Biochemist: How does an antibody grip a patch of exposed hydrophobic strands bordered by charged side chains and loop backbone? That is the problem posed by this MoaD/ThiS family protein from Bacillota.

The target is: MVRVLFFAGIREITRAKETRVAAGSVEELLRELAARYGPKFQSAVYGPDGLSREAILILNGRHLAHLPDGLKTKLVPGDTVSIFPLVAGG

The starting Fv, numbered sequentially along each chain, is: VH: QVQLVQSGAEVKKPGASVKVSCKASGYTFTKSIMNWVRQATGQGLEWMGGMQPGNGGTGYAQKFQGRVTMTTNTAISTAYMELSSLRSEDTAVYYCVRGLIWSPDSKIEILFDPWGQGTLVTVSS VL: QSVLTQPPSASGTPGQRVTISCSGSSSNIGEFLVSWYQQLPGTAPKLLIYSNNKRPSGVPDRFSGSKSGTSASLAIGGLQSEDEADYYCAALDDDGNFRFVFGGGTRLTVL

This is the structural model for those sequences.
Amino acid sequence: MVRVLFFAGIREITRAKETRVAAGSVEELLRELAARYGPKFQSAVYGPDGLSREAILILNGRHLAHLPDGLKTKLVPGDTVSIFPLVAGG
Amino acid sequence: QVQLVQSGAEVKKPGASVKVSCKASGYTFTKSIMNWVRQATGQGLEWMGGMQPGNGGTGYAQKFQGRVTMTTNTAISTAYMELSSLRSEDTAVYYCVRGLIWSPDSKIEILFDPWGQGTLVTVSS
Amino acid sequence: QSVLTQPPSASGTPGQRVTISCSGSSSNIGEFLVSWYQQLPGTAPKLLIYSNNKRPSGVPDRFSGSKSGTSASLAIGGLQSEDEADYYCAALDDDGNFRFVFGGGTRLTVL
């Protein structure tokens, strides 16, 4: 199980500070979360390339932009993923 | 060595726009968030917004929504901040600053390091 | 009004220890890590403390940070004349409006 932390407006959509997901990759994790939390989550977090350009994803303290495999990055049990908006306000 | 070098000082009339540039070197420009912070003379620091150069995503402080546009030209590692409908209270030094996301122990912060040298924008009639 | 409240000024003599407070709320300091920035006269700010109490490379160990509840503190031990500067605490804030905030700043005078 991967631990997922939600912040800011994403936390308001999920009505949870965190959840746990069985997923083998970042993109699989995002699909599972979208299925779980529905259209508002999809709208806030999804974009043309999987993750919205206005969302930030951190895997084990590292920003997605620093992951060589990007959204295809593999996940293992015990990993922590944090998701929050790029921006205050809006 | 990471450096942010900004364009020179500007003098503007109320109602005009200003576009400040910030050229980055010494790091992969598309892999960090570029932020803009301003400081009125003798006053504190005010975060204006940030941008992800790698995908074009932006986020603006509510105070500046509708007046600020942050863009980049990744081919020359340069960020831009444009502020429109200028008023005298927009007189300030404008800084570009690299934002690093830091998330130890499931906590989150954004660290600002390094800062550009600042660009003075004076708005007067 | 600054979301993070700092005293507008502080002072000390060389060799003394000075503290600068930063008062916030559960939506900022209570939830997020605190950083501090030093701004020497006529220069851009620089990162001084991150993650509440950690120093970047090159920052002397006489600078220290701490956090308790919704408040943070910067301590400067062995005060030196070159420490005369403005000091800003900073954190993320999520009170329904997710943003980055600076404290109002504290001007430190070394007497």

Structural biologist: All the structures and binding effects here are computed, not measured. Initially, VH I101 and I108, with VL F32 and F98, cover hydrophobic target residues including F7, I56, I58 and F84. Around them, VH Q52 hydrogen-bonds to target H63, and VL E31 pairs with target R11.

Biochemist: How is binding affected by VH N55D/S103P/I108V with VL D94R?

Structural biologist: Very negatively, in the prediction. VH N55 originally touches target R53, S103 rests on G61 and I108 covers F7 and F84, while VL D94 hydrogen-bonds to the target's A8 backbone. The mutant has no reliable pose, so blame cannot be assigned.

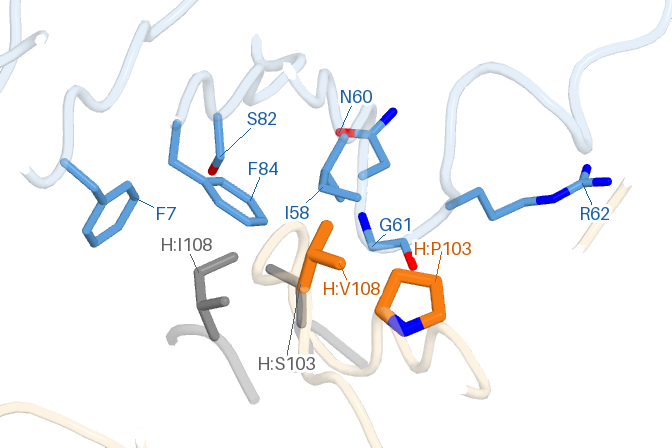
VH I108V/S103P laid onto the earlier pose near target F7, G61 and F84, with old side chains gray, new ones orange and target residues blue. The close-ups each come from a single predicted structure, whose polar contacts are dashed; the text counts only contacts that most of the models share.

Biochemist: Does VH N55R with VL F98G leave binding intact?

Structural biologist: Yes, and predicted binding improves, making this the reference. VH R55 trades target R53 for L51, packing against it and hydrogen-bonding to its backbone. VL G98 gives up the ring's contacts with target A8, F84, P85 and V87 but keeps a backbone bond to A88. VH I33 now reaches target I56, and VH S103 and I108 reach I58. Either replacement could be responsible.

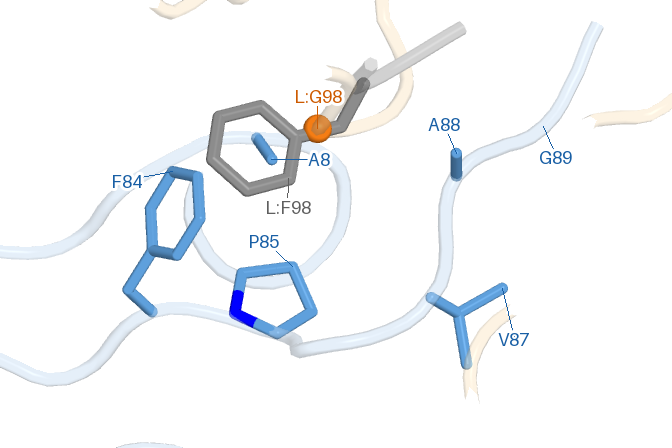
VL F98G beside target A8, F84, P85, V87 and A88.

Biochemist: What is the impact of VL L92A on binding strength?

Structural biologist: Predicted strength increases, and this becomes the reference. Leucine packs against target F84, whereas alanine only grazes it. However, VH I101 and VL F32 now contact that ring, and VH S103 gains a backbone bond to target G61. Some packing is lost elsewhere, but the smaller residue probably lets its neighbours settle around F84.

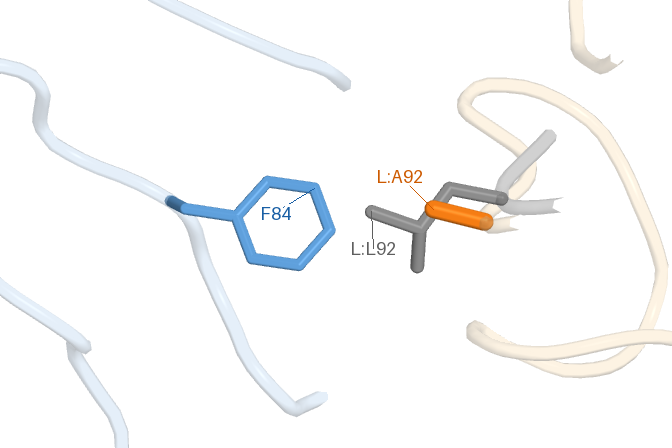
VL L92A beside target F84.

Biochemist: Would VH K31L with VL A92F help or hurt?

Structural biologist: Hurt, and badly, by the prediction. VH L31 keeps lysine's contacts with target H66 and adds A65. VL F92 finds no lasting partner, and VH S103 loses its bond to target G61. Crowding near F84 is plausible, but the two replacements are confounded.

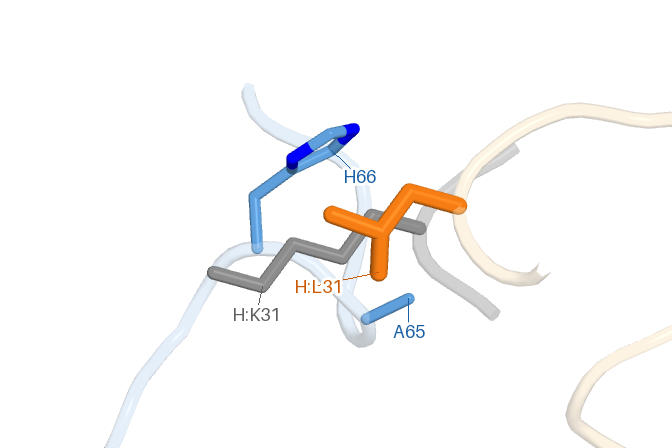
VH K31L beside target A65 and H66.

Biochemist: Following VH G56R/G59R with VL A92F/G98A, how does the binder compare with the reference?

Structural biologist: It is expected to bind far worse, with no dependable pose. VH G56 has no regular contact, VH G59 skims target L86 and V87, and VL A92 and G98 graze F84 and A88. Every replacement adds bulk, perhaps where there is little room.

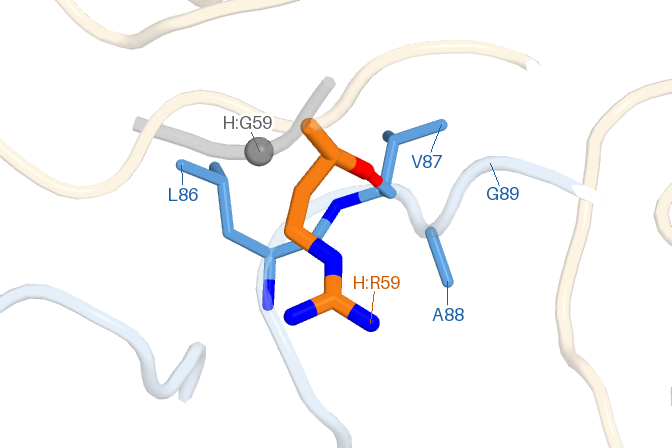
VH G59R near target L86, V87, A88 and G89.

Biochemist: Does VH R55L/G57L with VL N97D/R99F improve affinity?

Structural biologist: No, predicted affinity drops steeply, and the pose is uncertain. In the reference, VH R55 forms a salt bridge with target D49, while VL R99 lies against F84 and hydrogen-bonds to the P85 and V87 backbone. Hydrophobic side chains cannot supply those bonds, although the lightly contacting VH G57 and VL N97 change too.

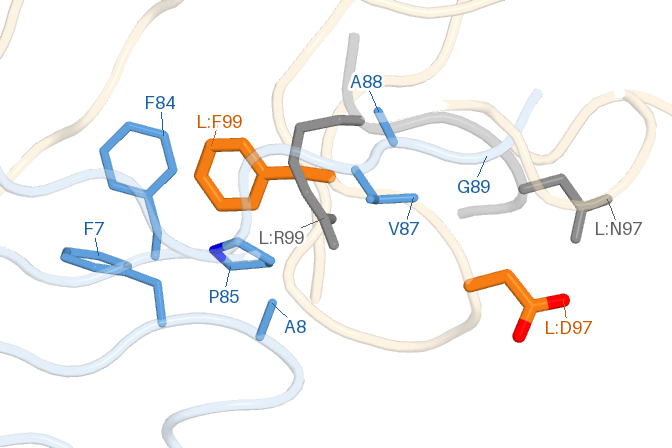
VL R99F/N97D near target F84, P85, V87 and A88.

Biochemist: How is binding affected by VH K31L alone?

Structural biologist: Very negatively, the prediction says. Lysine packs on target H66 and bonds to it through the backbone, while this mutant has no trustworthy pose. Leucine keeps those contacts in the earlier double mutant, so they don't explain the loss. That earlier decline also need not come from VL A92F.

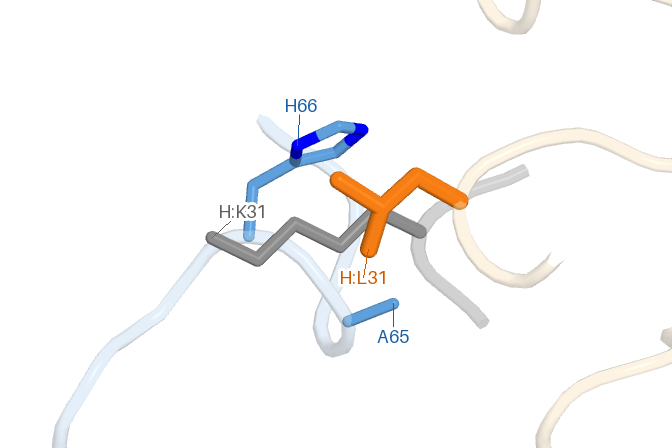
VH K31L near target A65 and H66.

Biochemist: Does reverting with VH R55N leave binding intact?

Structural biologist: No, it impairs predicted binding. Asparagine returns to target R53, giving up the D49 salt bridge and both contacts with L51. This isolates a contribution from arginine, probably through its reach and positive charge.

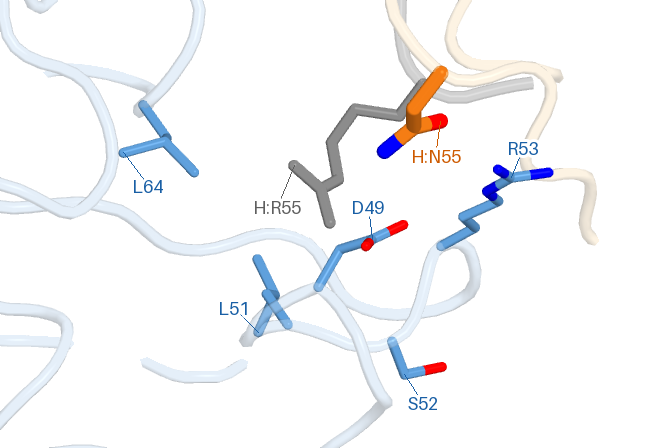
VH R55N among target D49, L51 and R53.

Biochemist: What is the impact of VH G50P/G56D?

Structural biologist: Computed binding strength falls sharply, leaving no credible pose. VH G50 only brushes target L86, and G56 has no stable partner, so lost contacts explain little. These glycines may permit a CDR-H2 shape that the replacements disturb.

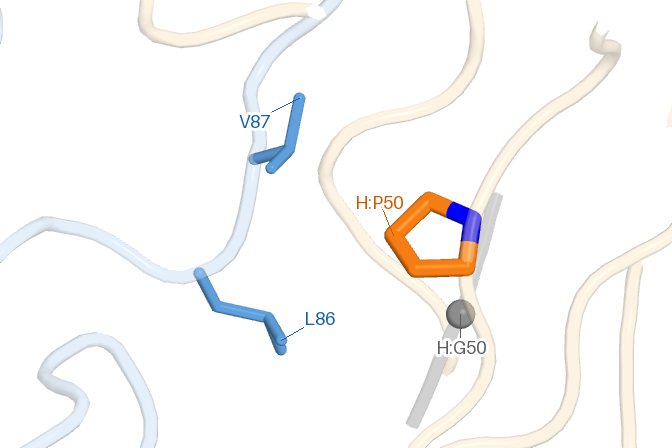
VH G50P near target L86 and V87.

Biochemist: Would VH G50V/R55L help or hurt?

Structural biologist: It is predicted to hurt greatly, with the pose unresolved. Leucine cannot reproduce arginine's bonds to target D49 and L51, and valine puts a branched side chain near L86. Either could matter.

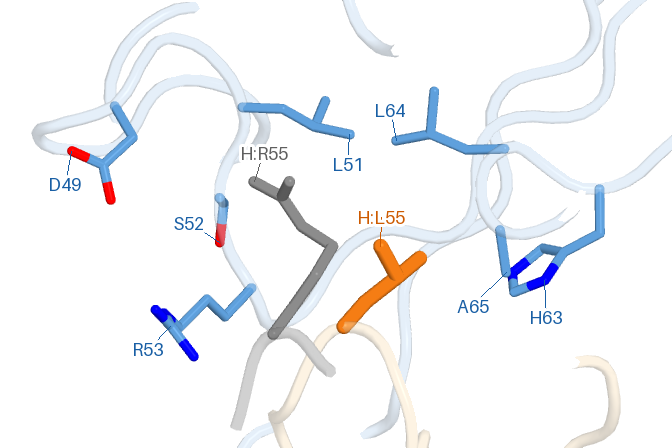
VH R55L near target D49, L51 and R53.

Biochemist: Following VH S103G/S106N/K107S with VL N97S, how does the binder compare?

Structural biologist: It is modelled to bind better and becomes the reference. VH G103 loses serine's packing on target I58 but retains the backbone bond to G61. VH N106 packs against target L5, which serine hardly reaches. VH position 107 stays unengaged, and VL 97 still just grazes target A88. The L5 contact may help, but no replacement is isolated.

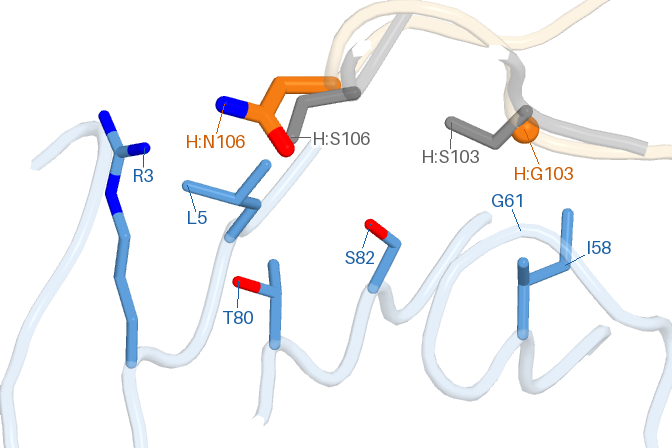
VH S103G/S106N near target L5, I58 and G61.

Biochemist: Does VL G96N improve affinity?

Structural biologist: No, expected affinity drops a long way. Glycine only brushes target G89, and asparagine makes no lasting contact. That hardly explains so large an effect; perhaps the CDR-L3 turn needs glycine's backbone freedom.

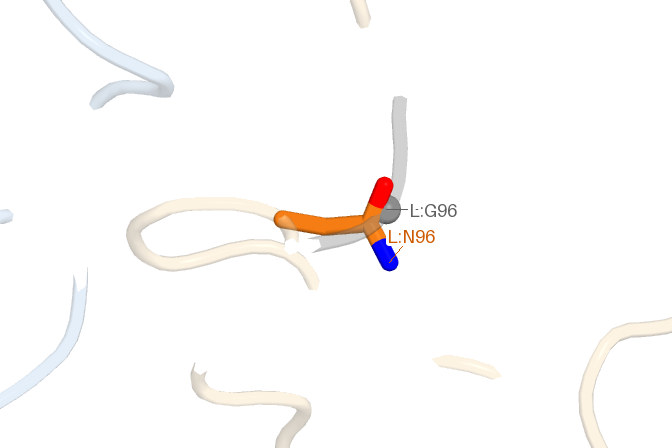
VL G96N, with no target residue close enough to be drawn.

Biochemist: How is binding affected by VH R55H/I108V?

Structural biologist: Very negatively in the model, with no convincing pose. Histidine is shorter than arginine and mostly neutral, so it seems a poor partner for target D49. Valine offers less surface than isoleucine to F7 and F84. Their separate costs are unknown.

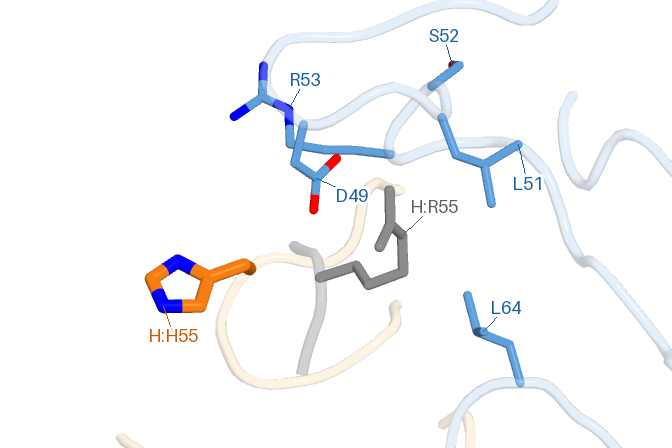
VH R55H laid onto the earlier pose near target D49, L51 and L64.

Biochemist: Does VH G57P/T58I/N106Q/I108L leave binding intact?

Structural biologist: No, predicted binding is severely impaired and the pose is doubtful. VH G57 and T58 skim target E54 and L86, N106 packs on L5, and I108 covers F7 and F84. Proline could distort CDR-H2, and even the conservative replacements alter shape, but no single cause emerges.

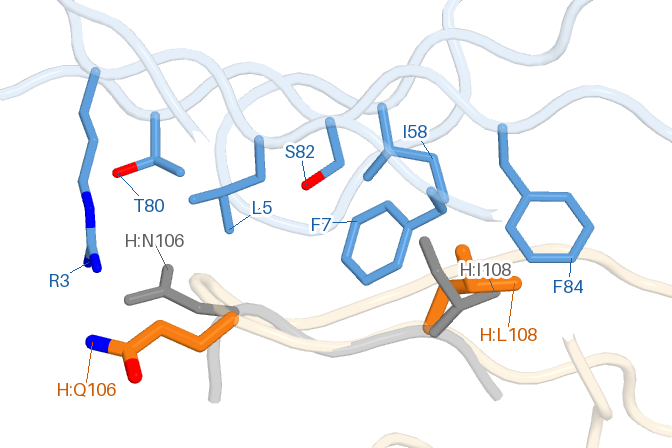
VH I108L/N106Q near target L5, F7 and F84.

Biochemist: What is the impact of VH G103P?

Structural biologist: Predicted strength decreases greatly. Proline touches target G61 but loses the backbone bond, plausibly because it lacks the amide hydrogen that serine and glycine both carry. VH I101 also shifts from target I56 and F84 to I58, and VL F100 leaves F84.

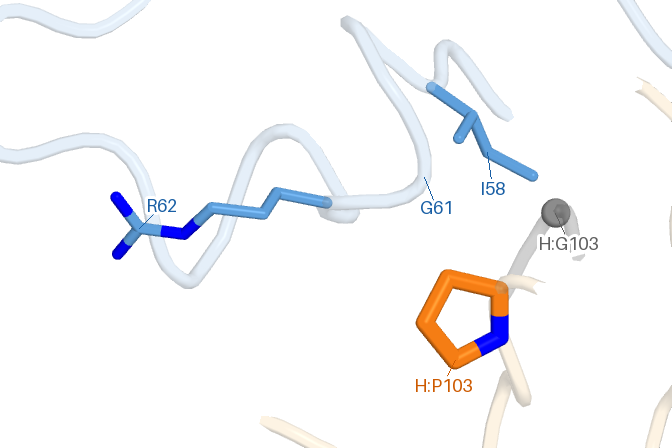
VH G103P beside target I58, G61 and R62.

Biochemist: Would VH G57T help or hurt?

Structural biologist: Hurt considerably, by the prediction, and no firm pose remains. Glycine lies lightly against target R53, E54 and L86. Mutants carrying leucine or proline here also fare badly, suggesting a need for minimal bulk or an unusual backbone conformation.

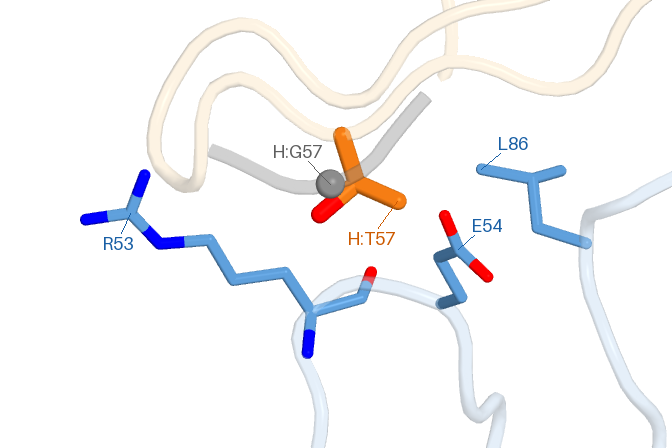
VH G57T near target R53, E54 and L86.

Biochemist: Which design comes out best overall?

Structural biologist: The one carrying VH N55R/S103G/S106N/K107S and VL L92A/N97S/F98G. It is predicted to bind far better than the start, with a confidently modelled interface.

Its sequence is: VH: QVQLVQSGAEVKKPGASVKVSCKASGYTFTKSIMNWVRQATGQGLEWMGGMQPGRGGTGYAQKFQGRVTMTTNTAISTAYMELSSLRSEDTAVYYCVRGLIWGPDNSIEILFDPWGQGTLVTVSS VL: QSVLTQPPSASGTPGQRVTISCSGSSSNIGEFLVSWYQQLPGTAPKLLIYSNNKRPSGVPDRFSGSKSGTSASLAIGGLQSEDEADYYCAAADDDGSGRFVFGGGTRLTVL

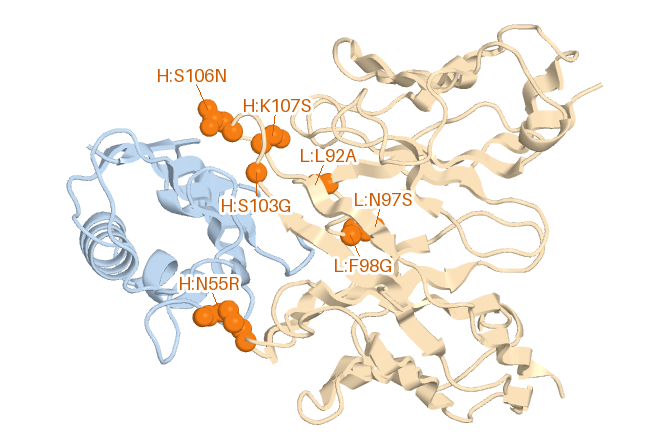
The whole final complex, with the target pale blue, the binder pale orange and side chains that differ from the start as orange spheres.

Biochemist: So what does this target want from a binder?

Structural biologist: The predictions favor hydrophobic cover for target F7, I56 and F84, supplied by VH I33, I101 and I108 and VL F32 and F100, with a small residue at VL 92. Around that core, they favor arginine at VH 55 for target D49 and L51, lysine at VH 31 beside H66, and a backbone at VH 103 able to bond to G61.

The best model also uses VH Q52 at target H63, VH N106 at L5, VL E31 and D94 at R11, and VL R99 along the P85 and V87 backbone, though none is tested alone. The predictions argue against proline at VH 103, leucine at VH 31 and replacing glycine at VH 57 or VL 96. Less certainly, they discourage enlarging VH G50, G56 or G59.